User: What chemical problem does a nanobody face on this bacterial glutaredoxin domain-containing protein?

Target sequence: MTQPKQYIIYSTPTCGYCRLLKDWLTEQGVAFENVDVAMDPKRGQEMIQKTGQMGVPVSLITLADNREEIILGFDQRRIAALLGLPR

Starting nanobody: QVQLQESGGGLVQAGGSLRLSCTYSGQTSSIGAIGWFRQAPGKERETVATIIMIGSITQYADAVKGRFTISRDNAKDTVYLEMNSLKPEDTAVYYCASALPFAPIGEYSNWGQGTQVTVSS

Backbone model:
Amino acid sequence: MTQPKQYIIYSTPTCGYCRLLKDWLTEQGVAFENVDVAMDPKRGQEMIQKTGQMGVPVSLITLADNREEIILGFDQRRIAALLGLPR
Amino acid sequence: QVQLQESGGGLVQAGGSLRLSCTYSGQTSSIGAIGWFRQAPGKERETVATIIMIGSITQYADAVKGRFTISRDNAKDTVYLEMNSLKPEDTAVYYCASALPFAPIGEYSNWGQGTQVTVSS
């Protein structure tokens, strides 16, 4: 497993897949910052500007080589491949 | 609450055009995005086109790119689906739906009643 330089999750408290994503990352030992876009309109607009998406969850991942990856939804296979996680 | 009402469906010859309207009312600040969806008999409902209200960012299903255009008229609280070069496989009930701002991806919570589009050969 390779820890990213930064992992931001844009989420809301009522989003089921957001909770599943955060739970899974915690189980894998991956550090992340949770951004509640319902409570922080500025960070919600940041998500839209960076990703062209209004829906959650959105992962904004900065890899060790400074590449940014945007992953929409709980795409476990893609996140695991990106970070060298099992499954 | 958001209320949505579709109109503009009907029977049209292949190669023809129709414009569907989705008029929205109620708590319009609760509208983050509006989408058009369609369902043919015996098939799963599928996304046709969506528009994010902030910035009017649009997306289209591959099957309709270049033929359909989603747009909005804020003065009339209406989102349109302009359908050109219609094919028999476009025959379906078309629904508009809205998603709350920052809803979970793919969750549309308010739906119109649907309007039938039939494309004859």

Advisor: The site combines greasy side chains with glycine-containing loops, so a binder has to cover nonpolar surface while satisfying exposed, polar backbone. Every structure and binding effect here comes from a computed prediction, not a measurement. Residues are numbered sequentially along each chain, without an antibody scheme.

User: What happens with threonine in place of the binder's Gln59, tyrosine in place of both Phe102 and Ile105, and serine in place of Pro104?

Advisor: Predicted affinity increases greatly, and this mutant becomes the running best, the base for further swaps until another beats it. In CDR3, Tyr102 sits against the target's Val37, Gly44, Met47, Ile48 and Met54, as phenylalanine does. Tyr105 keeps the backbone hydrogen bond to target Val56 and the contacts with Gly55 and Leu72, while trading packing against Val56 for Gln53 and Gly73. Thr59 and Ser104 only graze the target. The tyrosines may help, but no swap is isolated.

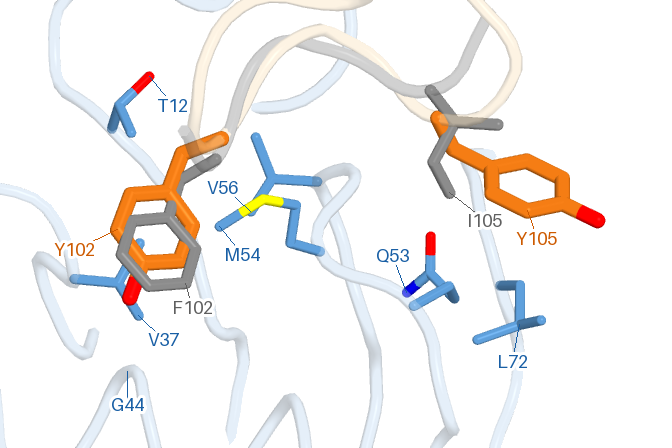
Tyrosine in place of Phe102 and Ile105 near target Met54 and Leu72, with old side chains gray, new ones orange and target residues blue. Dashes in these pictures mark polar contacts in a single prediction; the text follows the consensus of the predictions, so the two can differ.

User: What about valine in place of both Ala33 and Tyr102, threonine in place of Ile57, and tyrosine in place of Ser104?

Advisor: The modelled interaction gets much weaker, and no reliable complex emerges. Valine probably cannot span the surface that binder Tyr102 covers, though the other swaps may contribute.

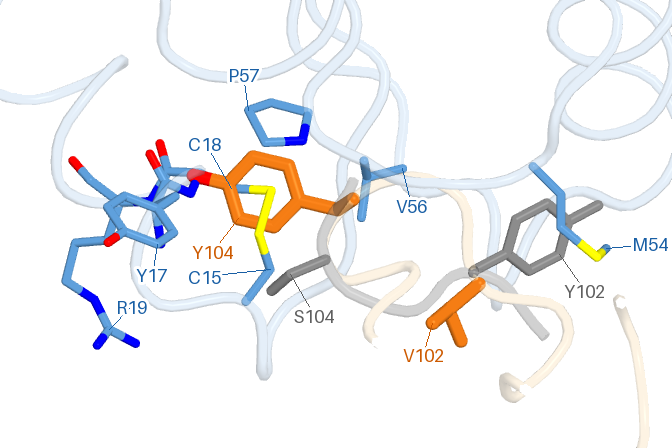
Valine in place of Tyr102 and tyrosine in place of Ser104, overlaid on the earlier pose near target Cys15, Tyr17 and Met54.

User: And proline in place of Gly32, aspartate in place of Ile57, and arginine in place of Tyr105?

Advisor: This mutant is far less likely to bind, by the model, and its placement is uncertain. Charges replace binder Ile57, which rests on target Gly52, and the ring at 105. Burying them may be costly, but the proline could also matter.

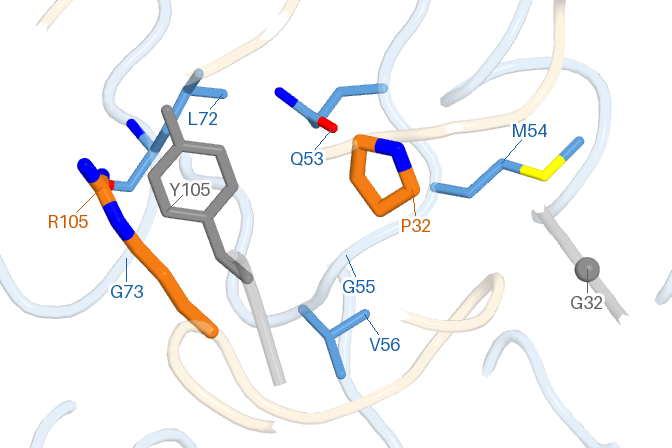
Arginine in place of Tyr105 and proline in place of Gly32, with target Gln53, Met54 and Leu72.

User: How about leucine in place of Gly32, proline in place of both Tyr102 and Ala103, and phenylalanine in place of Tyr105?

Advisor: A large predicted loss follows, with no dependable binding geometry. Binder Ala103 normally forms a backbone hydrogen bond with target Val56. Proline lacks an amide hydrogen and restricts the backbone, so two together plausibly disrupt this pairing, besides removing the ring at 102.

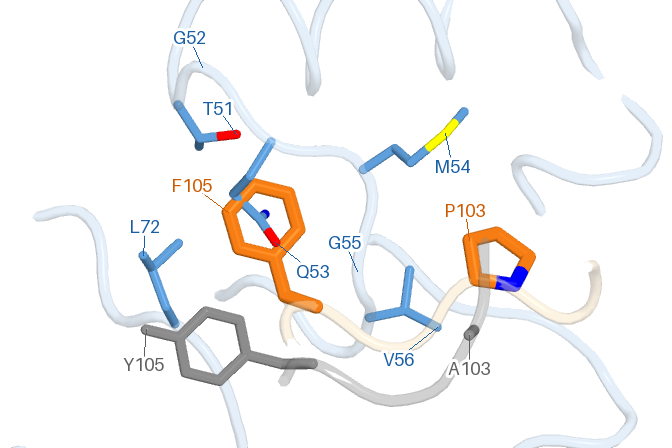
Phenylalanine in place of Tyr105 and proline in place of Ala103, overlaid on the earlier pose near target Gly55 and Val56.

User: What does asparagine in place of Tyr102 do alone?

Advisor: Predicted affinity decreases sharply, and the model cannot settle on a complex. A small polar amide seems a poor substitute for a broad ring against the target's nonpolar Val37, Met47, Ile48 and Met54.

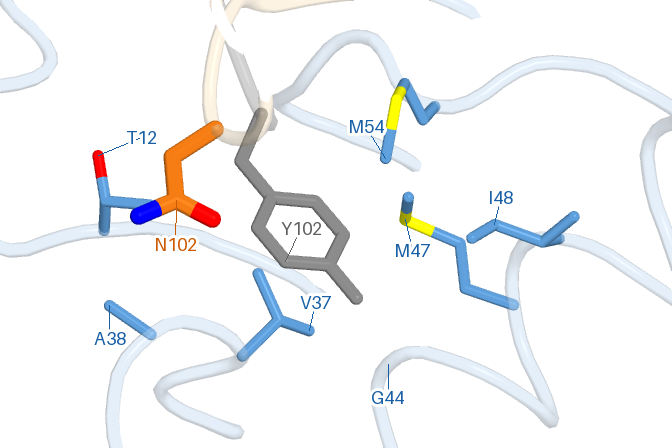
Asparagine in place of Tyr102, overlaid on the earlier pose near target Val37, Met47 and Ile48.

User: Take serine in place of Pro101, glutamate in place of Tyr102, alanine in place of Ser104, and isoleucine in place of Tyr105.

Advisor: The modelled interaction becomes far weaker, leaving no trustworthy contacts. Glutamate would bring charge into the greasy patch, while binder Pro101, which leans on target Met54, and the ring at 105 both disappear. Their effects cannot be separated.

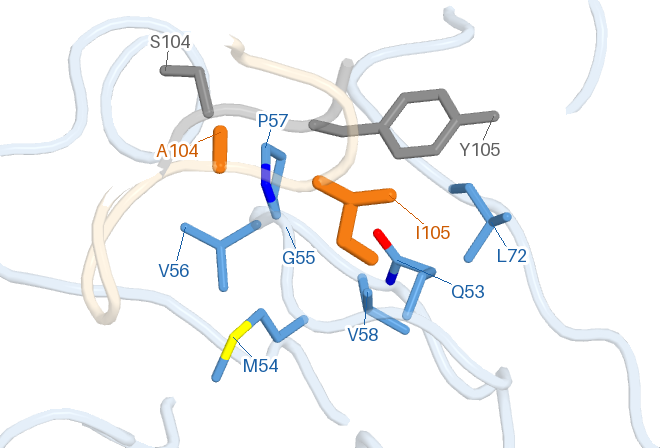
Isoleucine in place of Tyr105 and alanine in place of Ser104, overlaid on the earlier pose near target Val56 and Leu72.

User: What about tyrosine in place of Ala33?

Advisor: Predicted affinity increases, making this the running best. Alanine at this CDR1 position has no consistent contact, whereas tyrosine reaches target Met54. Aromatic rings pair well with methionine's polarizable sulfur, so the gain probably comes from enclosing that side chain more fully.

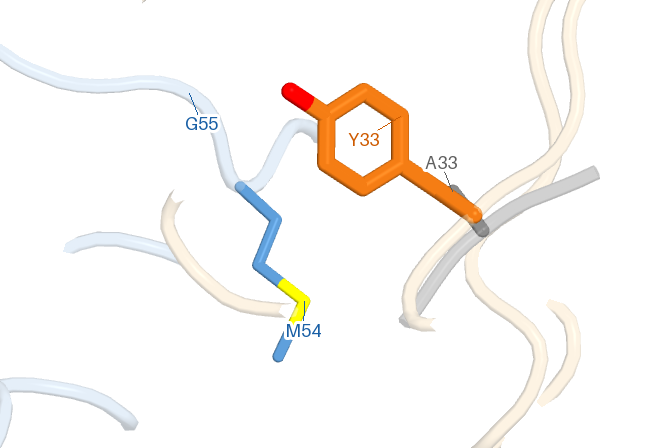
Tyrosine in place of Ala33, with target Met54 and Gly55.

User: And leucine in place of Ile52, arginine in place of Pro101, and glycine in place of Ala103?

Advisor: The predicted loss is large. In CDR2, Leu52 keeps target Gln53 and Met54 but loses Ile48. Binder Arg101 still meets target Met54, and Gly103 retains its bond to target Val56. Binder Tyr102 loses target Gly44 while gaining a backbone hydrogen bond to Met54. Looser packing and a floppier loop may contribute, but these modest changes do not fully explain the drop.

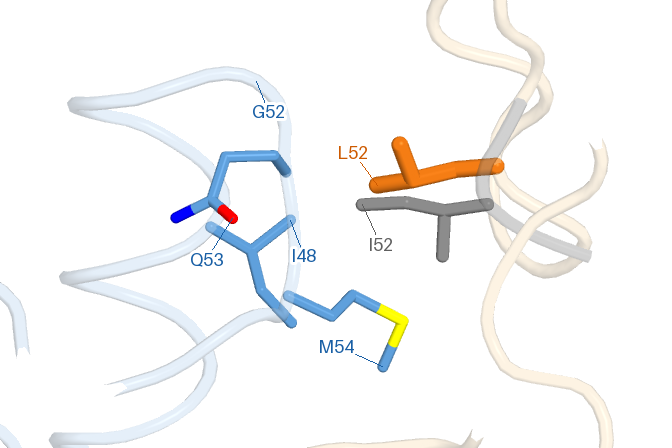
Leucine in place of Ile52, with target Ile48, Gln53 and Met54.

User: What comes of isoleucine in place of Tyr33, serine in place of Ile52, and phenylalanine in place of Tyr102?

Advisor: By the model, binding is much less likely, with no convincing arrangement. All three original side chains touch target Met54, so shrinking them together may dismantle its enclosure.

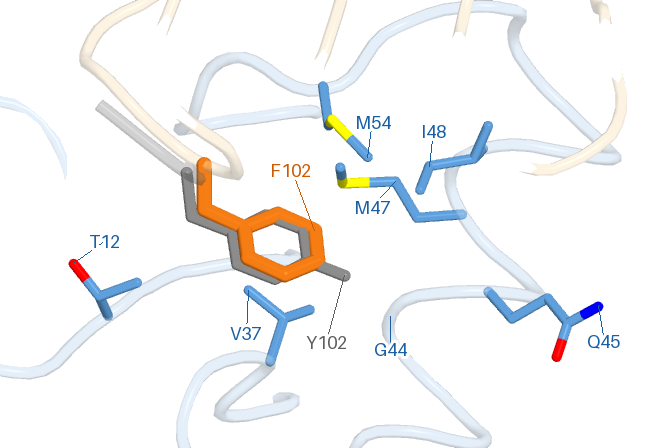
Phenylalanine in place of Tyr102, with target Val37, Ile48 and Met54.

User: Consider leucine in place of Pro101, proline in place of Ser104, and isoleucine in place of Tyr105.

Advisor: Predicted affinity falls steeply, and the binder has no reliable placement. Two swaps restore starting residues, which may undo part of the early gain, while losing Pro101 could change the loop's shape. Keeping Tyr102 is evidently not enough.

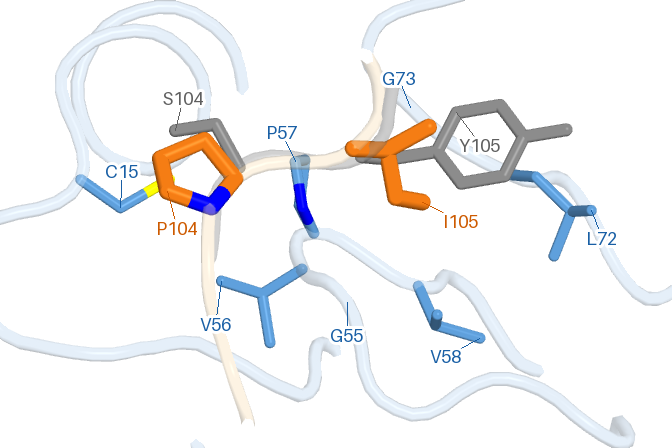
Isoleucine in place of Tyr105 and proline in place of Ser104, with target Cys15, Val56 and Leu72.

User: What about glutamine in place of Ile57?

Advisor: The modelled interaction gets weaker. Glutamine keeps target Gly52 and adds Ile48, and binder Tyr102 gains a backbone hydrogen bond to target Met54. These added contacts do not explain the loss.

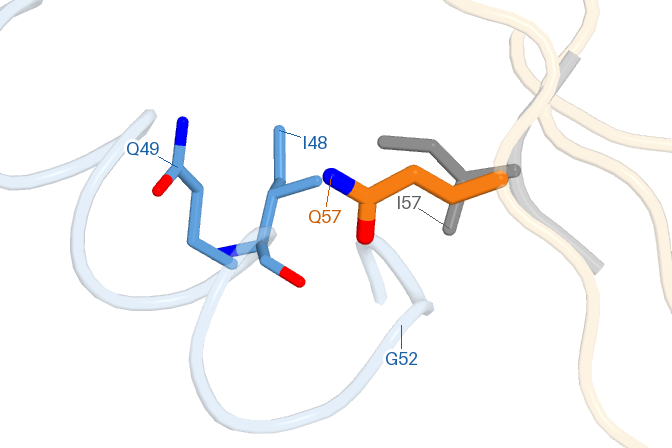
Glutamine in place of Ile57, with target Ile48, Gln49 and Gly52.

User: And aspartate in place of Tyr33, threonine in place of Ile57, asparagine in place of Ser104, and valine in place of Tyr105?

Advisor: That brings a large predicted loss, without a credible complex. The binder gives up rings against target Met54 and Leu72, and aspartate would put charge beside the methionine. Any of these could contribute.

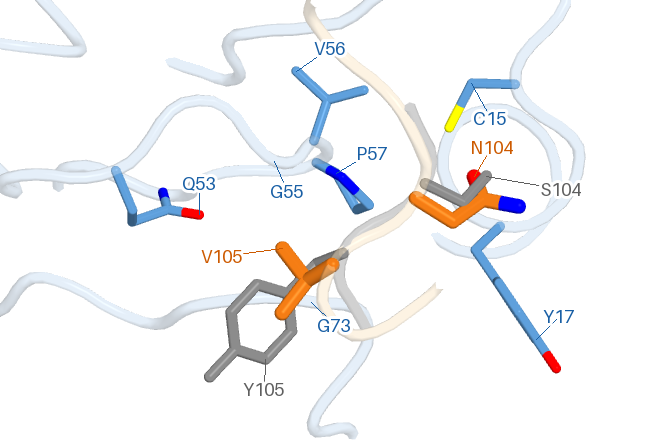
Valine in place of Tyr105 and asparagine in place of Ser104, with target Cys15, Val56 and Gly73.

User: How does leucine in place of Tyr105 fare?

Advisor: Predicted affinity decreases. Leucine preserves the backbone bond to target Val56 and lies against Gly55, Val56 and Leu72, but misses Gln53 and Gly73. The longer, flatter tyrosine seems better suited to covering these loops.

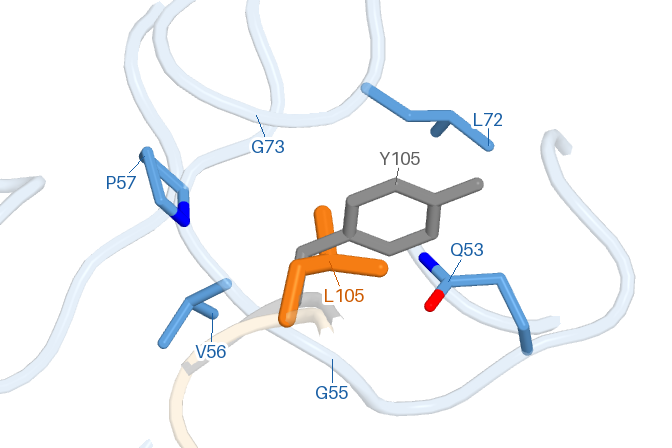
Leucine in place of Tyr105, with target Gln53, Leu72 and Gly73.

User: And phenylalanine in place of Tyr102, by itself?

Advisor: The mutant is less likely to bind, by the model. Phenylalanine touches the same target residues and adds a backbone bond to Met54, so the contacts offer no explanation. The hydroxyl appears to matter, although no hydrogen-bond partner is identified for it.

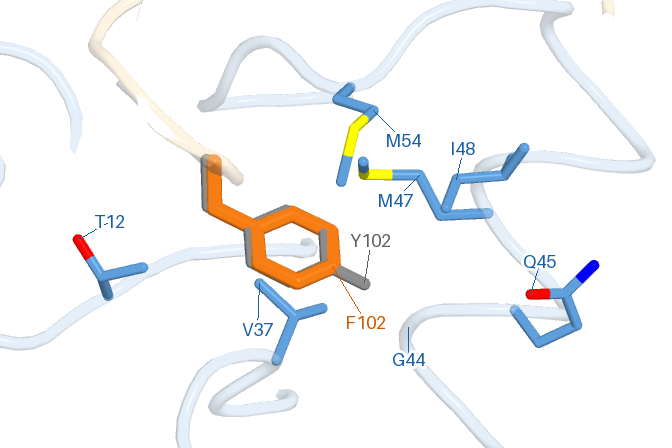
Phenylalanine in place of Tyr102, with target Thr12, Gly44 and Met47.

User: What about alanine in place of Ser109?

Advisor: Predicted affinity is essentially unchanged, and the running best keeps serine. Neither residue consistently touches the target from this CDR3 position, which probably explains the indifference.

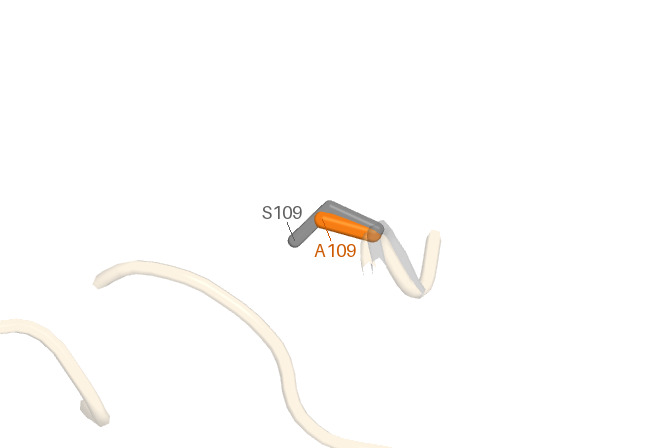
Alanine in place of Ser109, with no target residue close enough to draw.

User: What does valine in place of Tyr102 do alone?

Advisor: The modelled interaction weakens greatly, and no dependable complex remains. Valine is nonpolar, so greasiness alone seems insufficient. With asparagine also costly and phenylalanine less so, the patch appears to need an aromatic ring's reach.

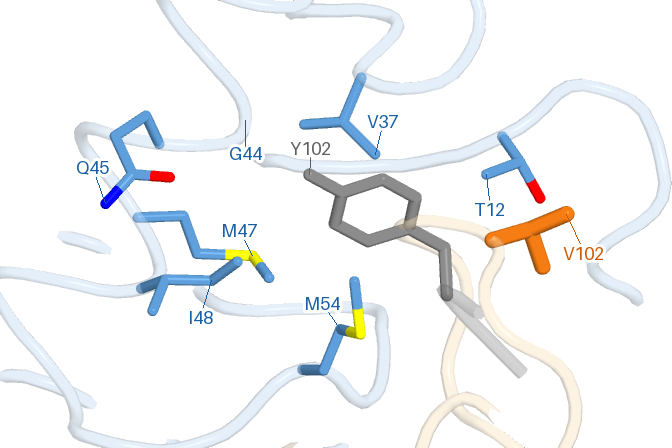
Valine in place of Tyr102, overlaid on the earlier pose near target Val37, Ile48 and Met54.

User: How about tyrosine in place of both Ile52 and Ala103, glutamine in place of Thr59, and tryptophan in place of Tyr102?

Advisor: Binding becomes far less likely in the model, which cannot place this mutant reliably. Every swap adds bulk, possibly crowding target Met54 and the backbone pairing at Val56. Tryptophan's own effect is not isolated.

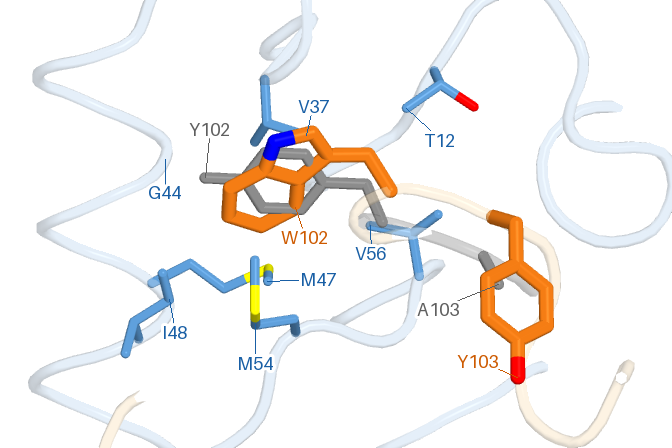
Tryptophan in place of Tyr102 and tyrosine in place of Ala103, with target Met47, Met54 and Val56.

User: And valine in place of Ile52, aspartate in place of Ser56, and glutamine in place of Ile57?

Advisor: This is a predicted gain, and all three enter the running best. Binder Val52 retains target Ile48, Gln53 and Met54, while Gln57 adds target Ile48. Binder Asp56, like the serine, makes no lasting contact. Elsewhere, binder Tyr33 reaches target Gly55, and Tyr102 bonds to the backbone of target Met54. Since glutamine alone is a predicted loss, the benefit presumably depends on valine, aspartate or the combination.

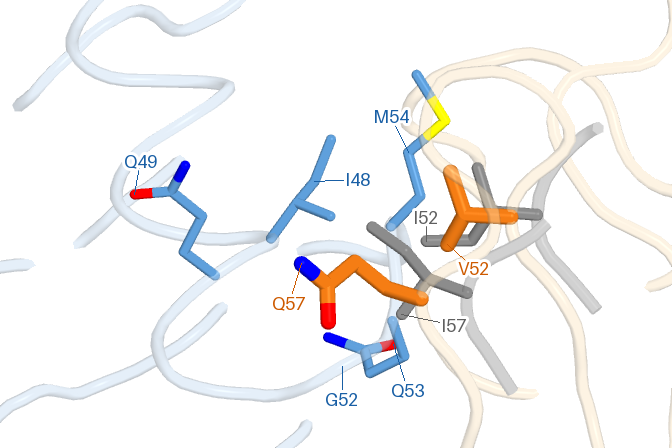
Valine in place of Ile52 and glutamine in place of Ile57, with target Ile48, Gly52 and Met54.

User: What about aspartate in place of Ser104?

Advisor: The modelled interaction stays about as strong, so serine remains. It only brushes target Cys15 and Val56, and aspartate settles against Cys15 without evident benefit.

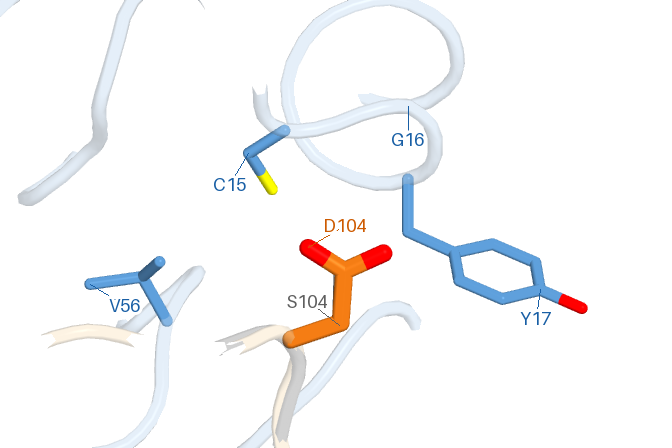
Aspartate in place of Ser104, with target Cys15, Tyr17 and Val56.

User: Which design is best overall?

Advisor: The running best carrying Tyr33, Val52, Asp56, Gln57, Thr59, Tyr102, Ser104 and Tyr105. Its predicted affinity is far above the starting nanobody's, and its interface is modelled with confidence.

Final sequence: QVQLQESGGGLVQAGGSLRLSCTYSGQTSSIGYIGWFRQAPGKERETVATIVMIGDQTTYADAVKGRFTISRDNAKDTVYLEMNSLKPEDTAVYYCASALPYASYGEYSNWGQGTQVTVSS

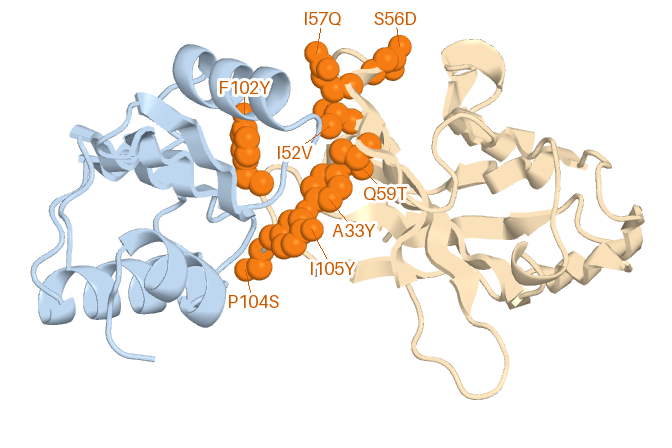
The whole final complex, with the target pale blue, the binder pale orange and side chains that differ from the start as orange spheres.

User: What does this target want from a binder?

Advisor: The predictions favor a CDR3 that pairs its backbone with target Val56 through positions 103 and 105 and presents two tyrosines. Binder Tyr102 covers the target's Val37, Gly44, Met47, Ile48 and Met54, while binder Tyr105 spreads over the target's Gln53, Gly55, Leu72 and Gly73. They also favor surrounding target Met54 with the binder's aromatic Tyr33, compact Pro101 and a branched nonpolar residue at 52. Binder Gln57 is favored only alongside Val52 and Asp56.

They disfavor small side chains at binder position 102 and, less severely, phenylalanine there or leucine at 105. Charge against the nonpolar surface, prolines in the pairing segment and several enlargements at once also look best avoided, though that evidence comes only from combined swaps.